Biochemist: The binder covers a mostly helical surface, with some adjoining strand and loop, on an immunity protein from the Klebsiella/Raoultella group.

The target sequence is: MSDIELERFKTMLREESIDDLLTALAYKMPLHRLDPLIIRGRTEHITNSELIESFDRLYKAGILMTGENGQVVKGPKWVEPEFVKTEKYFPHPR

The starting antibody Fv is: VH: QVQLQQSGAELMKPGASVKISCKATGYTLTDYNIAWVKQRPGHGLEWIGEIFARFGIINYNEKFKGKATFTADTSSNTAYMQLSSLTSEDSAVYYCARADLEEHYFEYWGQGTTLTVSS VL: DIQMTQTTSSLSASLGDRVTISCRASQDILGFLNWYQQKPDGTVKLLIYYGSKLQSGVPSRFSGSGSGTDYSLTISNLEQEDIATYFCQQWFGNTMTFGGGTKLEIK

Structural biologist: Every structure and binding outcome here comes from prediction, not measurement. HC and LC mark the binder's heavy and light chains, each numbered sequentially rather than by an antibody scheme. Each design builds on the incumbent, the best so far.

Biochemist: HC E102 rests against target I39, and LC M96 against target H32. Does HC E102→A + LC M96→I tend to improve or spoil predicted binding?

Structural biologist: It tends to improve it, and both mutations carry forward. Each new residue keeps the same partner, while HC L101 gains contact with target I52. Alanine may suit a hydrophobic neighbour better than glutamate does, but neither mutation can be credited alone.

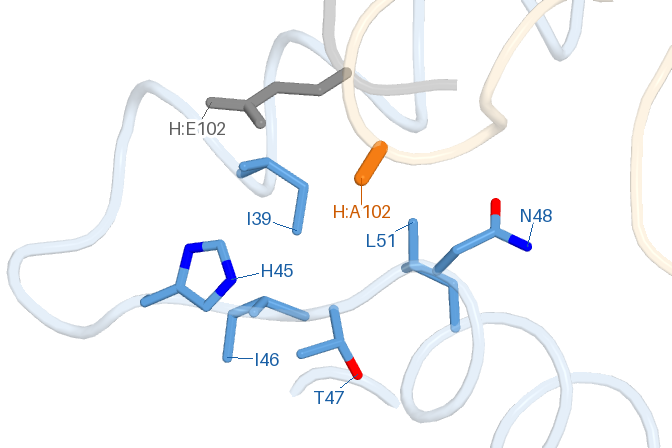
HC E102→A near target I39, I46 and N48, with the old side chain gray, the new one orange and target residues blue. Throughout, dashed lines are the polar contacts of just the one model drawn; the discussion ignores those that don't recur across predictions.

Biochemist: LC T95 only grazes target H32. Is LC T95→Y predicted to bind less well than the incumbent?

Structural biologist: No, just as well, and a tie leaves the incumbent in place. Tyrosine hardly reaches target H32 either, so its ring seems to add little. Contacts of HC W47 with target H32 and HC N59 with target P30 disappear.

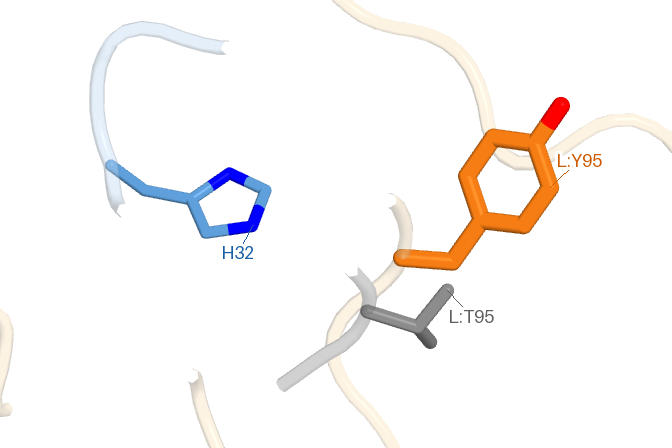
LC T95→Y beside target H32.

Biochemist: LC N94 touches target P30, makes a backbone hydrogen bond with target H32 and hydrogen-bonds to target R33. Where does LC N94→D land relative to the incumbent?

Structural biologist: On par, by prediction. Aspartate keeps those partners and forms a salt bridge with target R33. The cost of stripping water from the charge may cancel the gain.

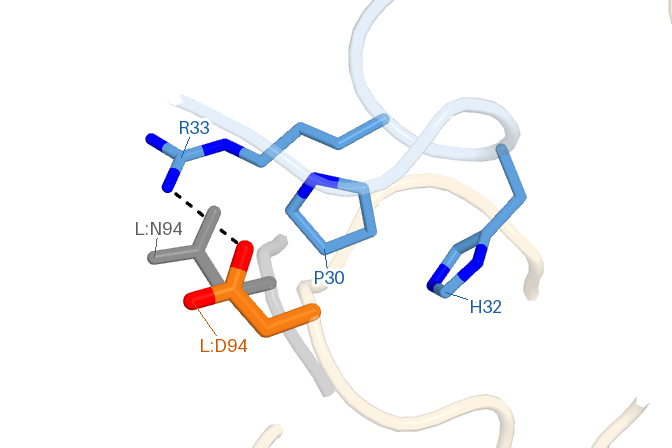
LC N94→D with target P30, H32 and R33.

Biochemist: HC I57 lies against target L31 and V72, and LC N94 still meets target P30, H32 and R33. Is HC I57→F + LC N94→H expected to help or hurt binding?

Structural biologist: To hurt it, so both are dropped. The phenylalanine additionally reaches target F55 and Y59, but the histidine gives up target R33 for more contact with target H32. HC W47, N59 and L101 also lose packing. Crowding or the missing arginine bond could be responsible.

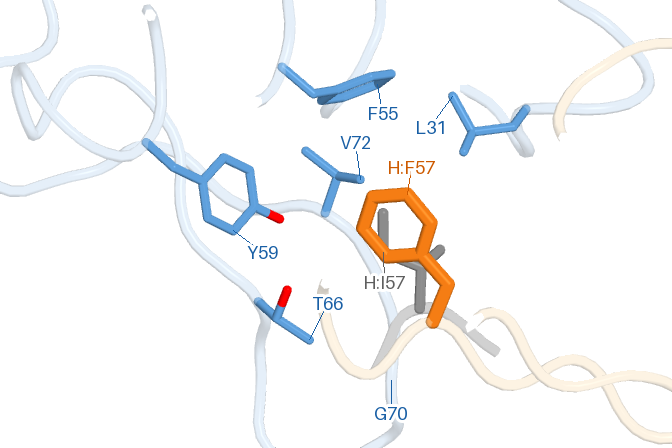
HC I57→F among target L31, F55, Y59 and V72.

Biochemist: In CDR-H2, HC R54 leans on target I52 and forms a salt bridge with target D56. Is HC R54→N predicted to bind less well?

Structural biologist: Yes, less well. The short, neutral asparagine loses the bridge and only brushes target I52, suggesting that reach and positive charge matter here.

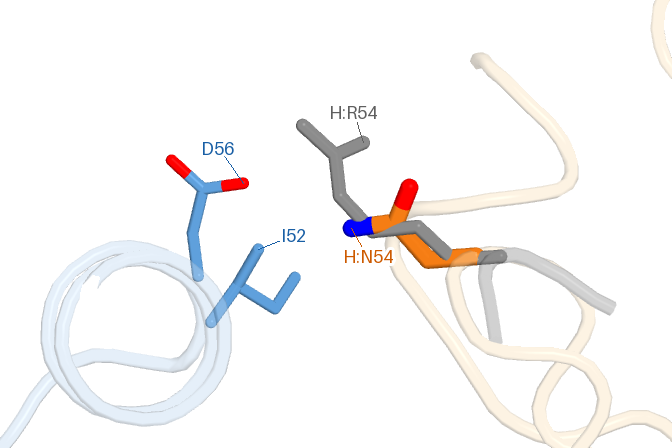
HC R54→N with target I52 and D56.

Biochemist: HC H104, in CDR-H3, sits against target H32. Where do the predictions put HC H104→W?

Structural biologist: Level with the incumbent. Tryptophan adds target L31, HC E50 hydrogen-bonds to target H32, and HC A102 meets target N48. The contacts don't explain why this brings no gain.

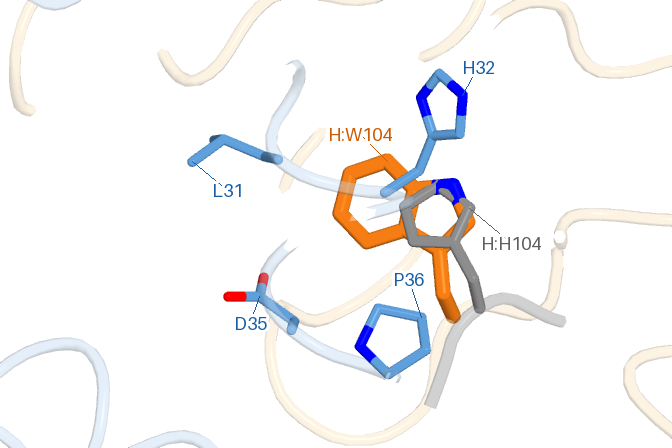
HC H104→W near target L31, H32, D35 and P36.

Biochemist: HC F55 contacts target F55, D56 and Y59, with a backbone hydrogen bond to target T66. Does HC F55→I improve or spoil modelled binding?

Structural biologist: It spoils it. Isoleucine keeps the other contacts but loses target D56. Its branching close to the backbone may fit this site less well than a flat ring.

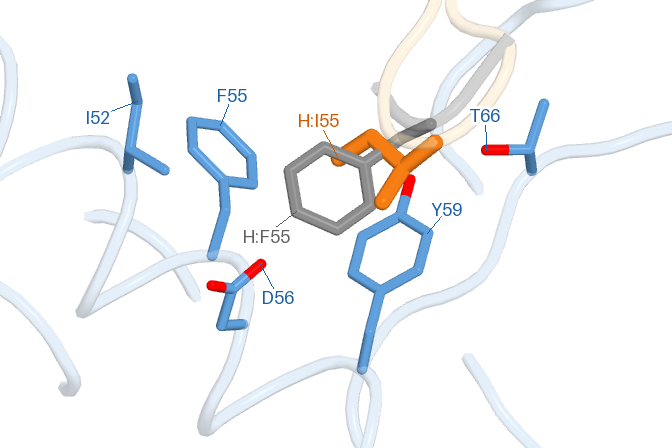
HC F55→I facing target F55, D56, Y59 and T66.

Biochemist: HC I58 touches target G70, and their backbones share a hydrogen bond. Should we expect HC I58→L to bind less well?

Structural biologist: No, it is predicted to do just as well. Both interactions survive, probably because a bond between backbones depends little on the side chain.

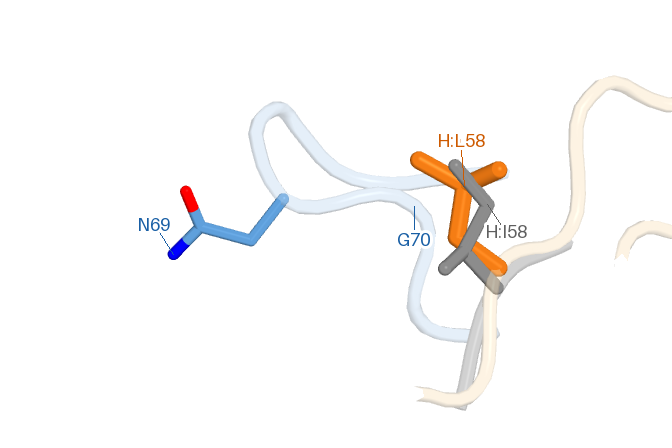
HC I58→L beside target N69 and G70.

Biochemist: HC F55 still lies against target F55, D56 and Y59. Where does HC F55→H land?

Structural biologist: Above the incumbent in the predictions, so it carries forward. Histidine loses target F55 but keeps target Y59 and the backbone bond to target T66. It also hydrogen-bonds to target D56, against which HC R54 now packs. A polar ring plausibly suits this partly acidic patch.

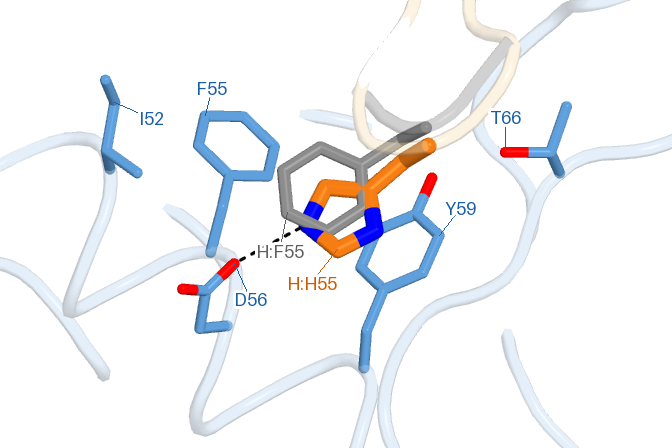
HC F55→H facing target F55, D56, Y59 and T66.

Biochemist: In CDR-L3, LC W91 rests on target P36. Does LC W91→Y tend to strengthen or weaken predicted binding?

Structural biologist: It tends to strengthen it, and joins the incumbent. Tyrosine stays on the proline. HC D31, Y32 and A102 gain contact with target I52, N48 and I39 respectively, while some packing at target P30 and L31 goes. The smaller ring may let the Fv settle differently.

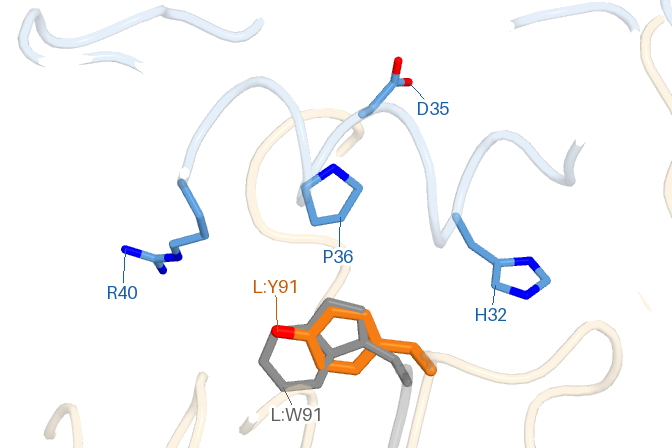
LC W91→Y near target H32, D35, P36 and R40.

Biochemist: HC R54 now lies along target I52 and D56, keeping its salt bridge. Is computed binding poorer with HC R54→K?

Structural biologist: No, about equal. Lysine preserves the bridge and the packing, though HC D31 loses target I52. Taken with the asparagine result, this suggests that either long, positive side chain will serve.

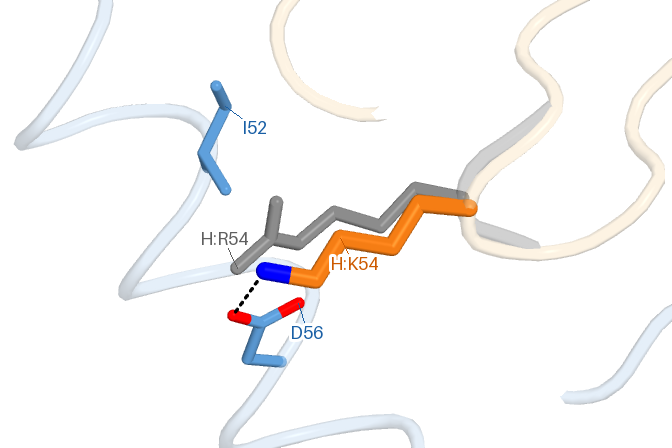
HC R54→K with target I52 and D56.

Biochemist: LC F92 meets target R33 through packing and a backbone hydrogen bond. Where does LC F92→Y stand?

Structural biologist: On par in the predictions. Tyrosine retains the packing without the hydrogen bond, so that bond appears dispensable.

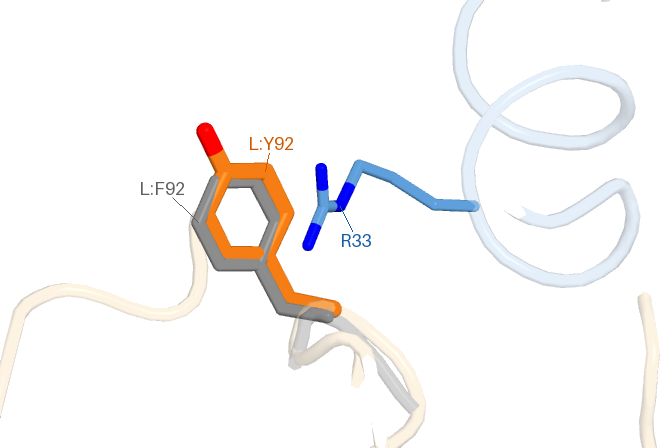
LC F92→Y beside target R33.

Biochemist: LC F32, in CDR-L1, covers target P36 and L37. Does LC F32→Y improve or spoil predicted binding?

Structural biologist: It seems to do neither. Tyrosine keeps both and reaches target R40, while LC N94 regains target P30. These additions may be too peripheral to matter.

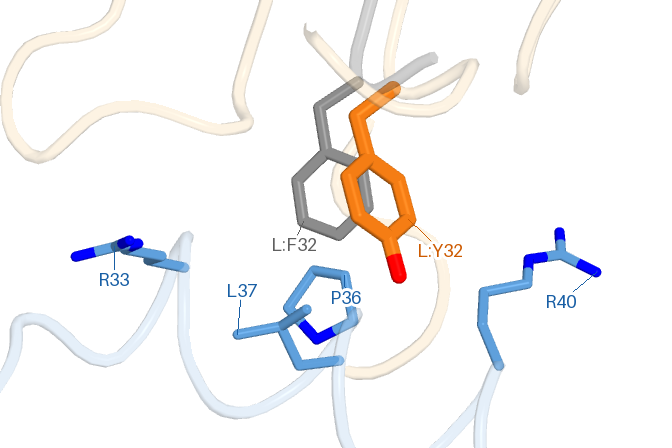
LC F32→Y with target P36, L37 and R40.

Biochemist: From that same phenylalanine on target P36 and L37, is LC F32→L expected to bind less well?

Structural biologist: No, the prediction is much the same. Leucine keeps target L37 and trades target P36 for R33. Elsewhere, light-chain packing grows and heavy-chain packing recedes, perhaps in balance. A ring seems unnecessary here.

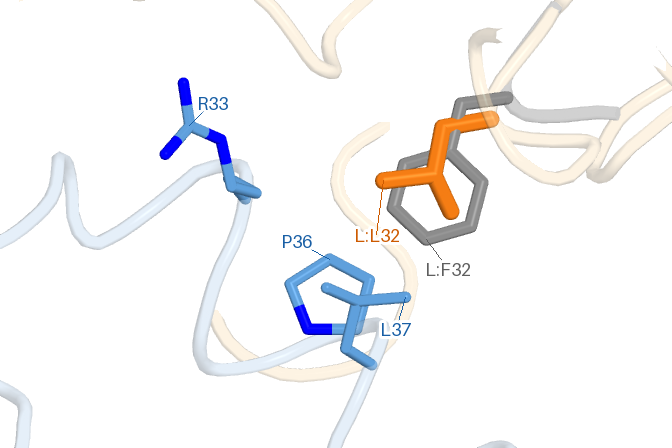
LC F32→L with target R33, P36 and L37.

Biochemist: HC H55 hydrogen-bonds to target D56 and touches target Y59, while HC L101 sits against target N48 and L51. Where does HC H55→L + HC L101→V land?

Structural biologist: Its predicted binding matches the incumbent's. Leucine exchanges target D56 for F55, valine adds target I52, and both keep their backbone bonds. HC A102 also gains a backbone bond to target N48. Gains may offset losses, but the pairing hides each mutation's effect.

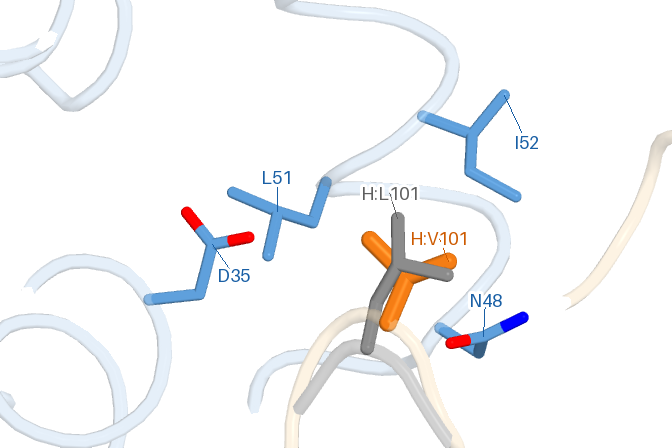
HC L101→V near target N48, L51 and I52.

Biochemist: LC F92 still has its packing and backbone bond with target R33. Does LC F92→L bind less well in the model?

Structural biologist: No, its modelled binding is just as good. Leucine keeps the bond and loses the packing, the reverse of tyrosine. Neither interaction seems essential by itself.

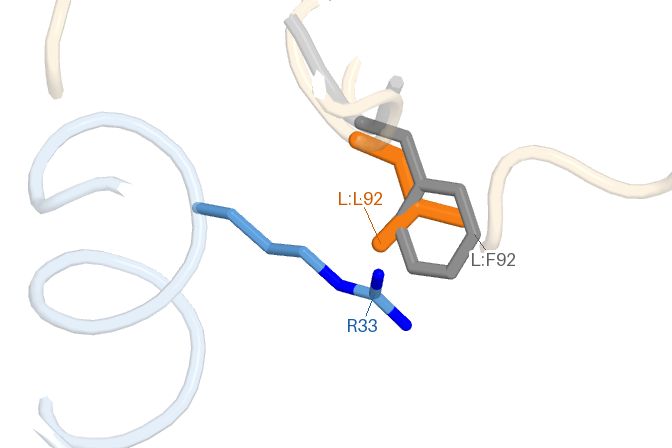
LC F92→L beside target R33.

Biochemist: HC H55 engages target D56, Y59 and T66, and HC E103 forms a salt bridge with target R40. Does HC H55→F + HC E103→D help or hurt predicted binding?

Structural biologist: Apparently neither. Phenylalanine regains target F55 but cannot hydrogen-bond to target D56, and aspartate keeps the bridge. Target N48 gains a bond from HC D100 and loses one from HC D31. Since histidine beat phenylalanine earlier, the aspartate or the changed surroundings may compensate.

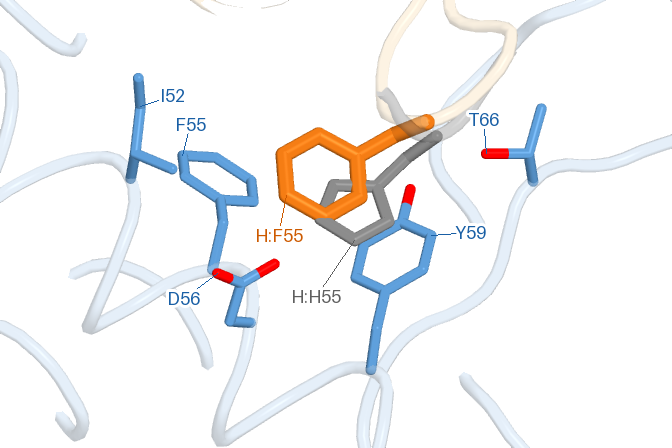
HC H55→F facing target F55, D56, Y59 and T66.

Biochemist: Which design is best overall?

Structural biologist: The one carrying HC F55→H + HC E102→A + LC W91→Y + LC M96→I. It is predicted to bind far better than the start, and its interface is modelled with confidence.

Its sequence is: VH: QVQLQQSGAELMKPGASVKISCKATGYTLTDYNIAWVKQRPGHGLEWIGEIFARHGIINYNEKFKGKATFTADTSSNTAYMQLSSLTSEDSAVYYCARADLAEHYFEYWGQGTTLTVSS VL: DIQMTQTTSSLSASLGDRVTISCRASQDILGFLNWYQQKPDGTVKLLIYYGSKLQSGVPSRFSGSGSGTDYSLTISNLEQEDIATYFCQQYFGNTITFGGGTKLEIK

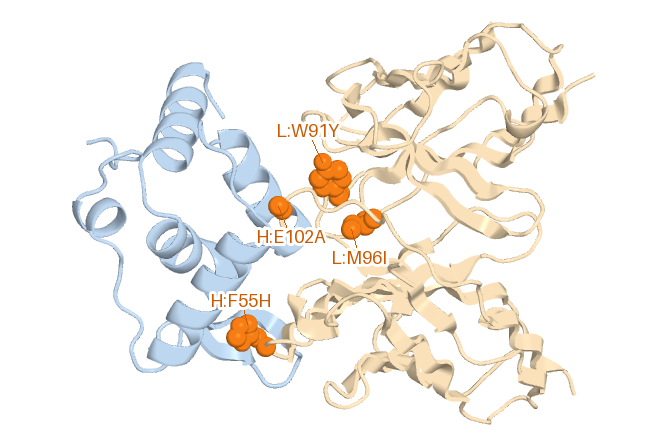
The whole final complex, with the target pale blue, the binder pale orange and side chains that differ from the start as orange spheres.

Biochemist: So what does this target want from a binder?

Structural biologist: Around target D56, the predictions favor a long, positive residue at HC 54 and histidine at HC 55, although leucine or phenylalanine at HC 55 ties when paired with another mutation. They favor tyrosine over tryptophan at LC 91, on target P36. They also favor, as a pair, HC A102 on target I39 and LC I96 on target H32.

The rest of the modelled interface includes an acid at HC 103 facing target R40, aliphatic residues at HC 57 and 101, and backbone bonds from HC 58 to target G70 and from CDR-L3 to target H32 and R33. LC 32 and 92 accept an aromatic ring or leucine.

The predictions argue against short, neutral asparagine at HC 54, isoleucine at HC 55, and HC I57→F + LC N94→H. Simply enlarging a side chain to touch more of the target, as at HC 104, brings no predicted benefit.